# Mutating a minibinder against an acyl-CoA dehydrogenase/oxidase domain

A tryptophan on a target helix offers its broad indole ring to the binder, while another lies on a nearby strand. The target is an acyl-CoA dehydrogenase/oxidase N-terminal domain-containing protein from Actinomycetota, and its partner is a 64-residue minibinder. However plausible, the structures and binding effects described here are computed predictions, not measurements.

Target sequence: MLPTYSEEAEKFRATVQSFLKTNLPSDWEGIGSLNPEEAYEFANTVWRPLLADNGYLAPSWPKEVGGGGLSELEQVILAEEFMKAGVPSGGSNDAFSIQMVGNTILHWGTEEQKSSFLPKIISGEHVWCQGYSEPDAGSDLGGLGCSATLDGDEWVIEGQRFGLPPDNCELDICSL

Starting binder: LRLRVRRSTIERVIRESIEAGFSIPNPNDTLTVVGMVEVDGRLYLMQFVVDRRTLDVYAIEILN

Predicted starting complex, target first:
Amino acid sequence: MLPTYSEEAEKFRATVQSFLKTNLPSDWEGIGSLNPEEAYEFANTVWRPLLADNGYLAPSWPKEVGGGGLSELEQVILAEEFMKAGVPSGGSNDAFSIQMVGNTILHWGTEEQKSSFLPKIISGEHVWCQGYSEPDAGSDLGGLGCSATLDGDEWVIEGQRFGLPPDNCELDICSL
Amino acid sequence: LRLRVRRSTIERVIRESIEAGFSIPNPNDTLTVVGMVEVDGRLYLMQFVVDRRTLDVYAIEILN
């Protein structure tokens, strides 16, 4: 009797290897062989859509929101094969968009929030980015439409990102 | 949009979000945290910037 996960793992690994062979140039030497501009363009405009279309962009997310629905073992195999092939796991903002924003929504969001936000993260219609302003980076915290002020034992929080996520990847730090 | 949220609620959400793994360190010795805050029966996605050691809150932003 063979372990079931071993047979399933081999089938999945072969699937990932086929995806890589089909979608990478025959002379591919890894993303590190590209200059920074080429690497950025590959990751964000060529590679990310391929991952999204195959459920590899958010491998653990349910298929219903555009995820892969992958088991923990399948996620390990995917990461191993991607590391061997020298390909990124997503675009330049996906650590924040997927791992932070998307996973928070998946973990605590309502079903309506999940169905509304998660597919748009996958498609790239919504881009979320982490940023923080260095002190004296020329930003006026009060002028950015977002603020948080401590009033006794309550926070007063003003502002909201309306519609699409912000184009600017800098985090605004409100004085406390 | 304007919300009033108890300080203890914000502090609890930050701790729960960090325990769940929804935080990332910043180069300036702060931590960016993402979490959900309930206000008047509605859930709001928020981002926090906190001191990495004390968890003192430096910034709060409503993301949804």

Below, residues numbered up to 64 belong to the binder, and all higher numbers to the target. The binder's first strand pairs with the target backbone at Trp155 and Ile157, while its third strand lies against the helical surface around Phe96, Met100 and Trp108. Each round is compared with the reference, the best design so far, which is initially the starting binder.

## Round 1: Met36Arg + Ile60Val

Met36Arg + Ile60Val is predicted to be strongly deleterious. In the reference, Met36 on strand 3 rests against Ile105 and Trp108, and Ile60 on strand 5 against Ala148, Trp155 and Ile157. The mutant yields no reliable binding arrangement. Adding charge at one hydrophobic patch and removing a methyl group at the other could each contribute.

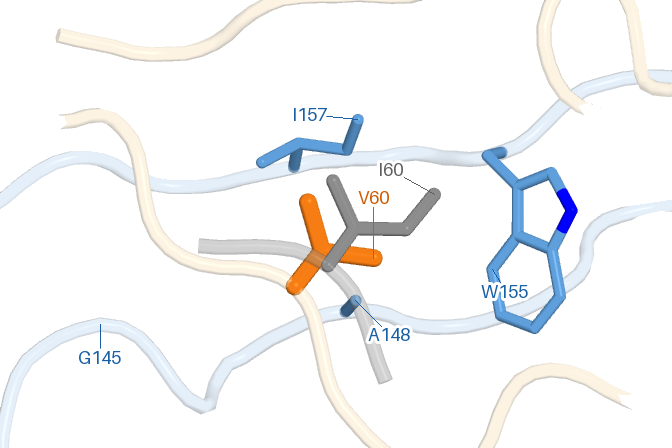
Ile60Val near target Ala148, Trp155 and Ile157, with the old side chain gray, the new one orange and target residues blue. Each close-up shows one of several predicted models, with close polar atoms joined by dashes; the text goes by what most predictions agree on, which may be fewer bonds.

## Round 2: Leu43Glu + Gln47Asn + Ile62Leu

Together, these mutations are predicted to be strongly deleterious. On strand 4, Glu43 keeps the backbone hydrogen bond to Gln113, and position 47 stays peripheral. Leu62 on strand 5 loses isoleucine's packing against Ile157 and Gln160, suggesting that branching matters, although the new charge at 43 may share responsibility.

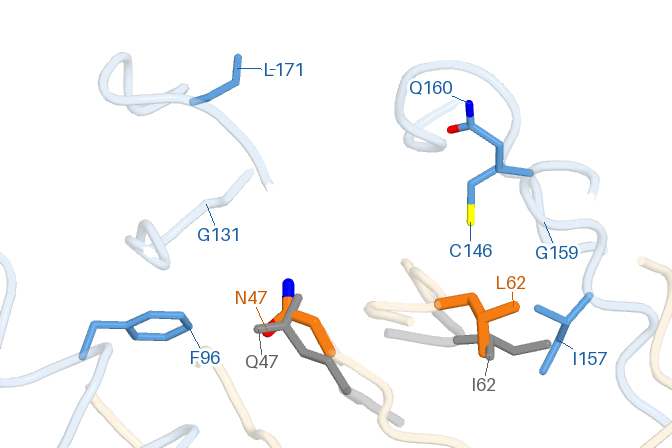
Ile62Leu + Gln47Asn with target Phe96, Ile157 and Gln160.

## Round 3: Gly35Asn + Ile60Asn

A strongly deleterious effect is predicted for Gly35Asn + Ile60Asn. Asn35 on strand 3 reaches Trp108, but Asn60 gives up Ala148 and Trp155, retaining only Ile157. A polar amide probably suits this hydrophobic patch poorly.

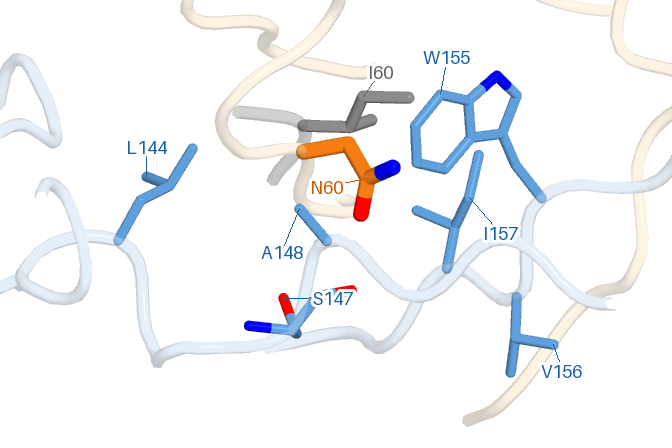
Ile60Asn beside target Ala148, Trp155 and Ile157.

## Round 4: Ile10Phe + Val34Arg

Ile10Phe + Val34Arg is predicted to be strongly deleterious. Ile10 on the binder's helix normally meets Trp155, and Val34 on strand 3 sits among Phe96, Met100 and Thr104. The mutant cannot be placed with confidence, perhaps because a long, charged arginine does not fit valine's largely nonpolar site.

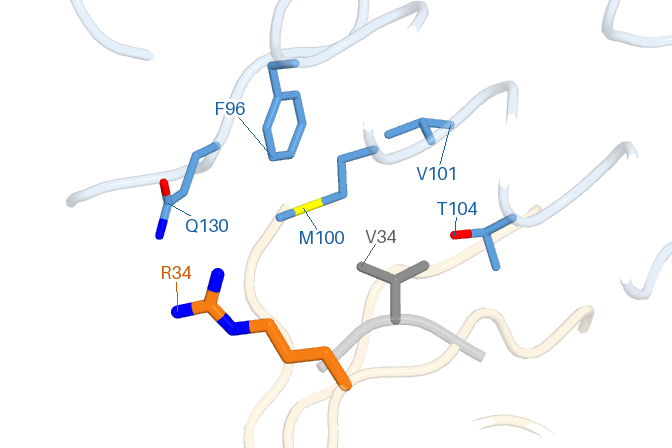
Val34Arg among target Phe96, Met100 and Thr104.

## Round 5: Ser23Asn + Gln47Gly

This pair is predicted to be neutral, so the reference stands. Position 23 on strand 2 only grazes Met100 in either form, while position 47 exchanges a marginal contact with Phe96 for one with Leu171. Neither side chain appears to contribute much in this design.

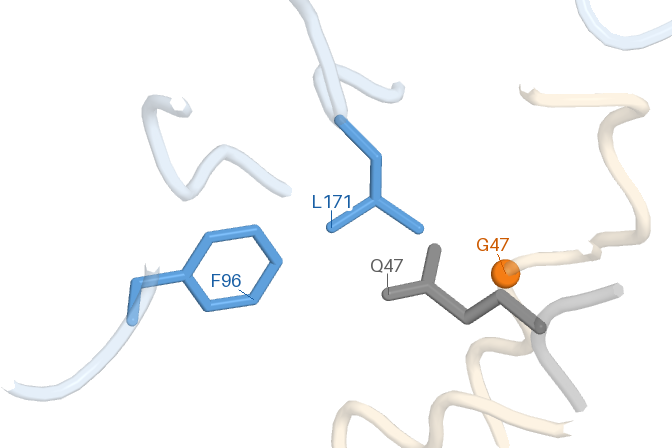
Gln47Gly with target Phe96 and Leu171.

## Round 6: Arg7Glu + Glu61Lys

These charge reversals are predicted to be neutral and are not retained. Glu7 on the helix preserves the backbone hydrogen bond with Asp153 and the contact with Leu150. Lys61 on strand 5 loses the salt bridge to Arg161 but meets Glu170, so the bridge seems replaceable here.

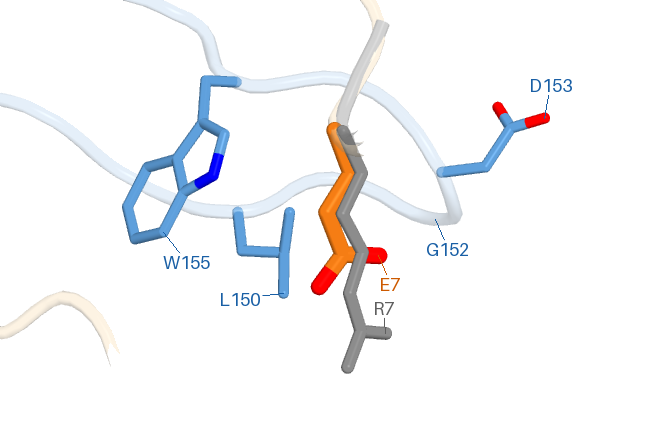
Arg7Glu near target Leu150, Asp153 and Trp155.

## Round 7: Phe22Asn + Tyr58Ile

Phe22Asn + Tyr58Ile is predicted to be strongly deleterious. The loop residue Phe22 covers Asn103, Thr104, His107 and Trp108, whereas asparagine offers just a hydrogen bond to Thr104. On strand 5, Ile58 loses tyrosine's contact with Leu176. The new bond probably cannot repay the lost nonpolar surface.

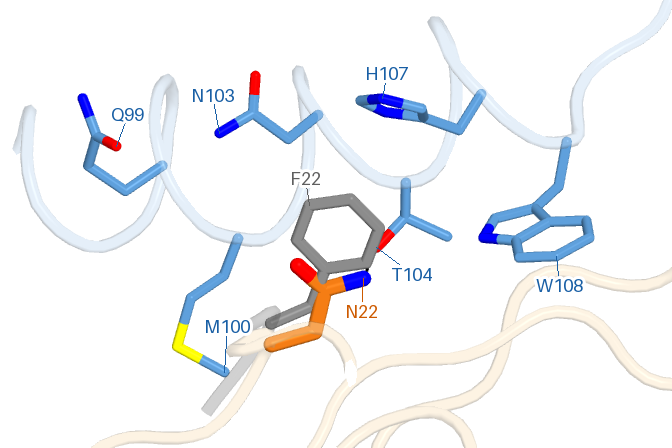
Phe22Asn with target Asn103, Thr104, His107 and Trp108.

## Round 8: Glu16Ile + Leu43Tyr

The effect of Glu16Ile + Leu43Tyr is predicted to be deleterious. Ile16 on the helix now leans on Trp108, and Tyr43 adds Thr110 while keeping its backbone bond. These gains do not explain the result, though elsewhere Ile24 parts from Gln130 and Thr32 from Phe96.

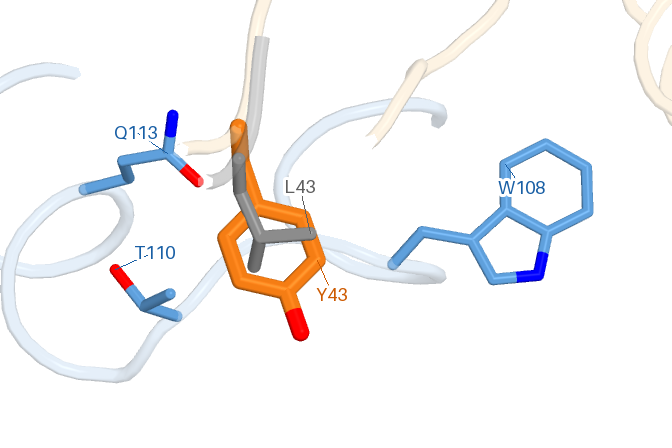
Leu43Tyr beside target Trp108, Thr110 and Gln113.

## Round 9: Val5Ile + Tyr58Val + Ile60Val

This combination is predicted to be deleterious. Ile5 maintains strand pairing with Trp155, but Val58 no longer reaches Leu176, and Val60 falls short of Trp155. Shortening these strand 5 side chains plausibly leaves the interface underpacked.

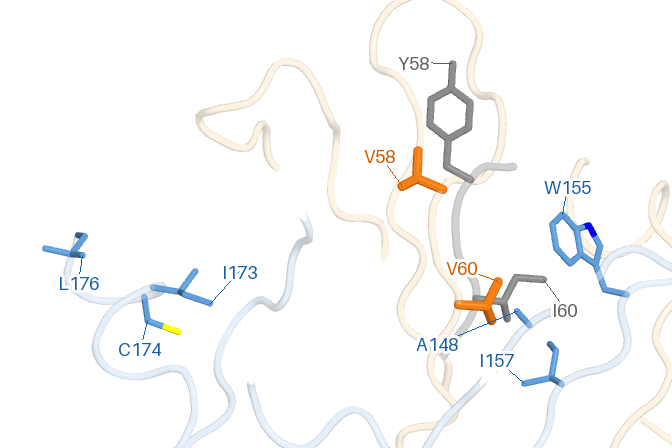
Ile60Val + Tyr58Val with target Ala148, Trp155, Ile157 and Leu176.

## Round 10: Asn28Asp + Asn64Gln

Asn28Asp + Asn64Gln is predicted to be beneficial, and both mutations enter the reference. The loop residue Asp28 stays against Tyr132 and adds a hydrogen bond to it, as befits a carboxylate, a good acceptor. At the C terminus, the longer Gln64 trades a backbone bond to Gln160 for contact with Phe117. Thr32 also gains a hydrogen bond to Gln130. Either mutation could account for the improvement.

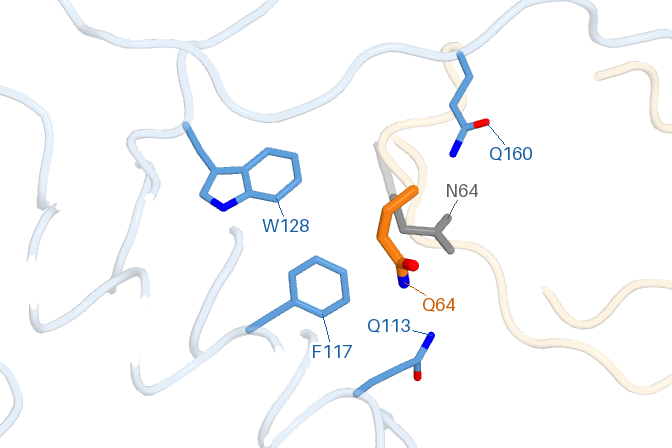
Asn64Gln near target Phe117, Trp128 and Gln160.

## Round 11: Gly35Ile + Val49Ile + Tyr58Arg

These mutations are predicted to be strongly deleterious. Ile35 only brushes Thr104, as glycine does, Ile49 loosens valine's contact with Tyr132, and position 58 has no lasting partner in either design. Met36 loses Ile105 and Leu43 its bond to Gln113, suggesting that added bulk displaces the sheet.

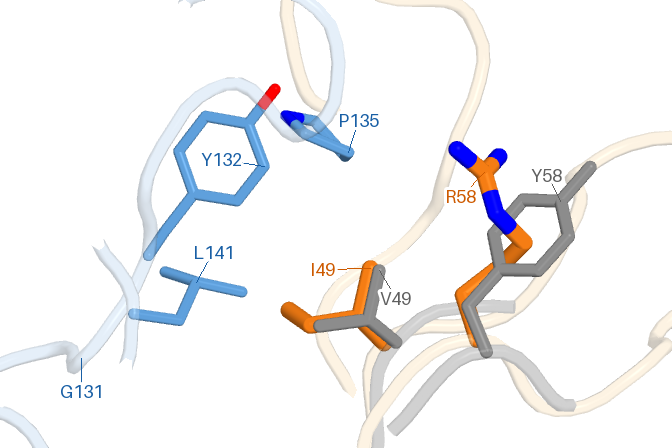
Val49Ile + Tyr58Arg with target Tyr132, Pro135 and Leu141.

## Round 12: Leu3Trp + Val34Phe

For Leu3Trp + Val34Phe, the predicted effect is strongly deleterious. Trp3 keeps strand 1 paired and spreads over Ile157, Glu158 and Gly159, while Phe34 meets the same residues as valine. However, Arg2 loses its packing against Glu158, and Met36 against Ile105. The large rings may wedge neighboring contacts apart.

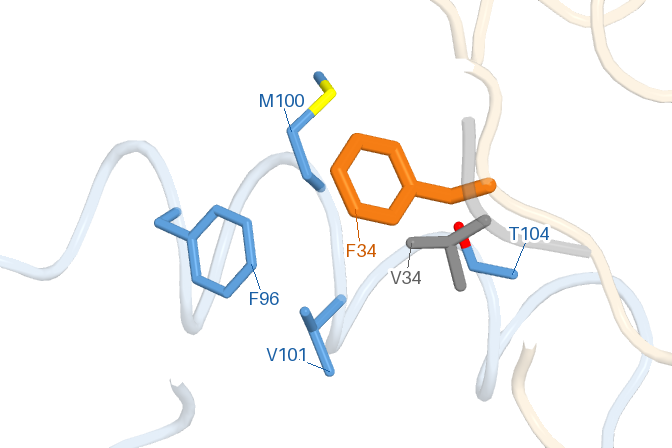
Val34Phe among target Phe96, Met100, Val101 and Thr104.

## Round 13: Phe22Leu + Ile24Met + Ala59Asp

This set is predicted to be beneficial and is carried forward whole. Leu22 relinquishes His107 but, unlike asparagine, preserves packing against Asn103, Thr104 and Trp108. On strand 2, the flexible Met24 reaches Phe96 as well as Met100, while Asp59 merely skims Ala148. Better coverage of the hydrophobic helical surface is a reasonable explanation, although no mutation is tested alone.

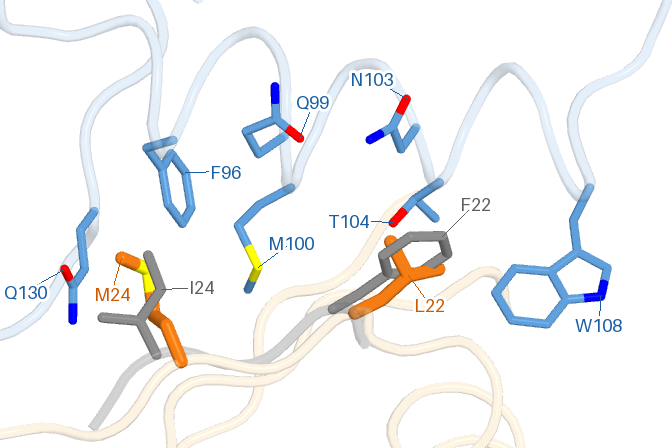
Phe22Leu + Ile24Met with target Phe96, Met100, Thr104 and Trp108.

## Round 14: Gln47Pro + Glu61Gln

Gln47Pro + Glu61Gln is predicted to be strongly deleterious. In the current reference, Gln47 hydrogen-bonds to Arg161 and the backbone of Gly131. Proline loses these bonds, Gln61 loses the salt bridge, and the bonds from Asn26 to Gln130 and Asp28 to Tyr132 disappear. Since glycine at 47 and lysine at 61 are tolerated in the starting design, distortion of strand 4 by proline is a likely cause.

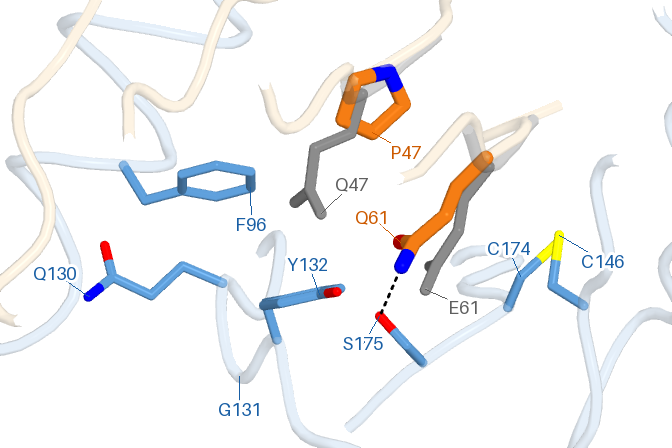
Glu61Gln + Gln47Pro near target Gln130, Gly131, Tyr132 and Cys146.

## Round 15: Met36Arg + Val57Ile + Glu61Leu

A strongly deleterious outcome is predicted for this combination. Arg36 stays against Trp108 and bonds to its backbone, but abandons Ile105. The loop residue Ile57 retains Trp155, while Leu61 cannot form the salt bridge. As in round 1, arginine may be a poor substitute for nonpolar methionine.

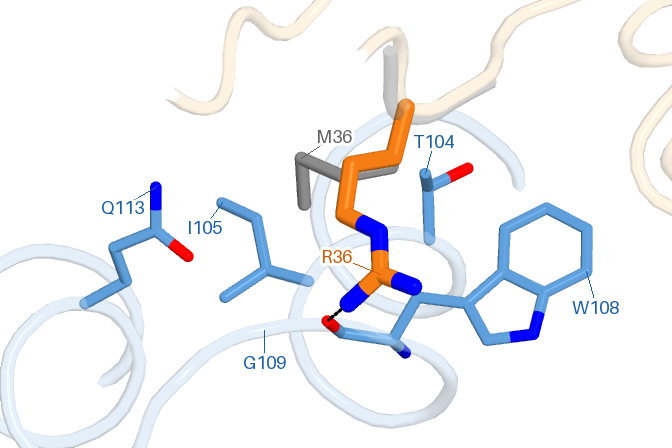
Met36Arg beside target Ile105, Trp108 and Gln113.

## Round 16: Arg6Pro + Leu43Lys + Leu63Met

Arg6Pro + Leu43Lys + Leu63Met is predicted to be beneficial and becomes the reference. Pro6 on strand 1, like arginine, makes only glancing contact with Asp153 and Glu154. Lys43 keeps the backbone bond to Gln113, meets Thr110 and hydrogen-bonds to the Trp108 backbone. In the terminal loop, Met63 retains Trp128 and exchanges Arg161 for Phe96. An amine near a helix-end carbonyl and a methionine among aromatic rings could each help.

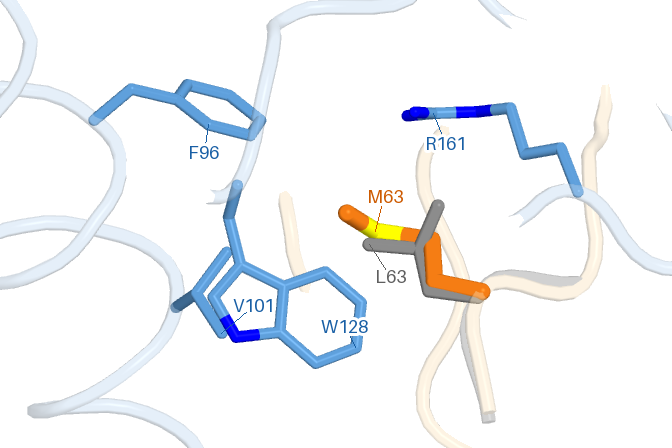
Leu63Met with target Phe96, Trp128 and Arg161.

## Round 17: Val34Leu + Ile60Phe

Val34Leu + Ile60Phe is predicted to be deleterious. Leu34 keeps valine's partners and adds Val101, while Phe60 meets the same residues as isoleucine. The contacts alone do not explain the decline, but these sites may have little room to spare.

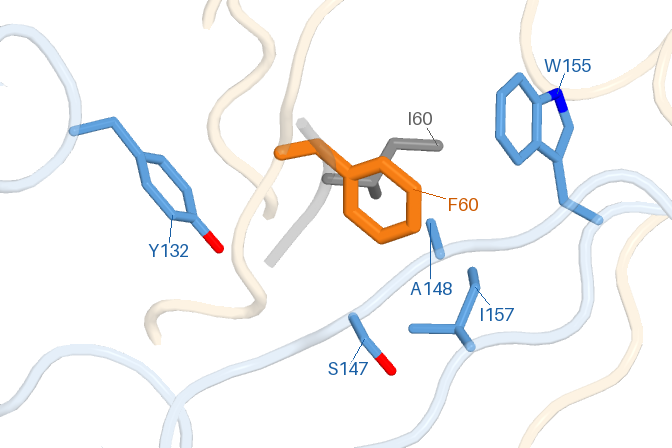
Ile60Phe among target Ala148, Trp155 and Ile157.

## Round 18: Leu1Ile + Asp28Asn + Glu61Trp

Jointly, these mutations are predicted to be deleterious. The N-terminal Ile1 preserves the backbone bond with Gly159. Asn28 touches Tyr132 and Pro135 but lacks aspartate's hydrogen bond, and Trp61 replaces the salt bridge with contacts to Gly131 and Cys174. The result fits a preference for aspartate at 28 without isolating it.

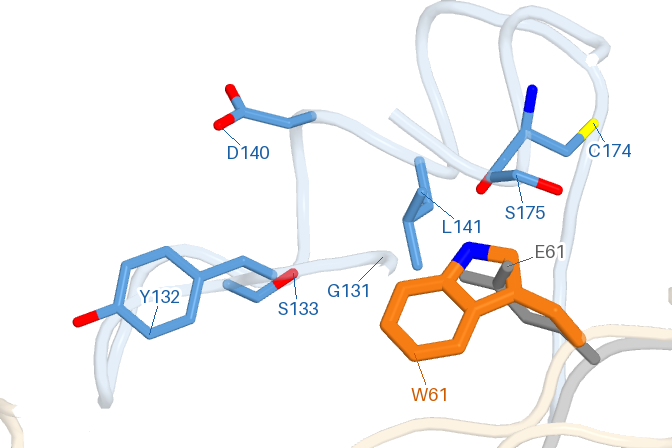
Glu61Trp near target Gly131, Tyr132 and Cys174.

## The resulting design

The best design is that of round 16, predicted to be far better than the start. It carries Arg6Pro + Phe22Leu + Ile24Met + Asn28Asp + Leu43Lys + Ala59Asp + Leu63Met + Asn64Gln.

Final binder: LRLRVPRSTIERVIRESIEAGLSMPNPDDTLTVVGMVEVDGRKYLMQFVVDRRTLDVYDIEIMQ

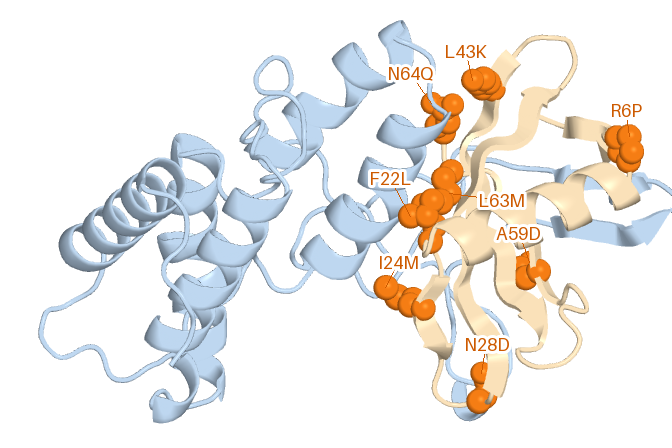
The final complex, with the target pale blue, the binder pale orange and side chains that differ from the start as orange spheres.

## What the target wants from a binder

Because every round combines mutations, individual preferences remain inferences. The predictions favor a binder whose residues 1, 3 and 5 pair with the target backbone, flanked by salt bridges from Arg2 to Glu158 and from Arg4 to Asp151 and Glu154.

They also favor moderately sized hydrophobic side chains: Ile60 and Ile62 against Ile157, Val34 and Met24 against Phe96 and Met100, Leu22 and Met36 against Trp108, and Met63 beside Trp128. Around these, the favored polar residues have specific partners, with Asp28 bonding to Tyr132, Asn26 and Thr32 to Gln130, and Lys43 to the Trp108 backbone.

The predictions disfavor arginine at 34 or 36, asparagine at 22 or 60, larger residues at 34 or 35, shrinking or enlarging Ile60, and proline at 47. On this surface, a side chain's fit appears to matter more than how much of the target it touches.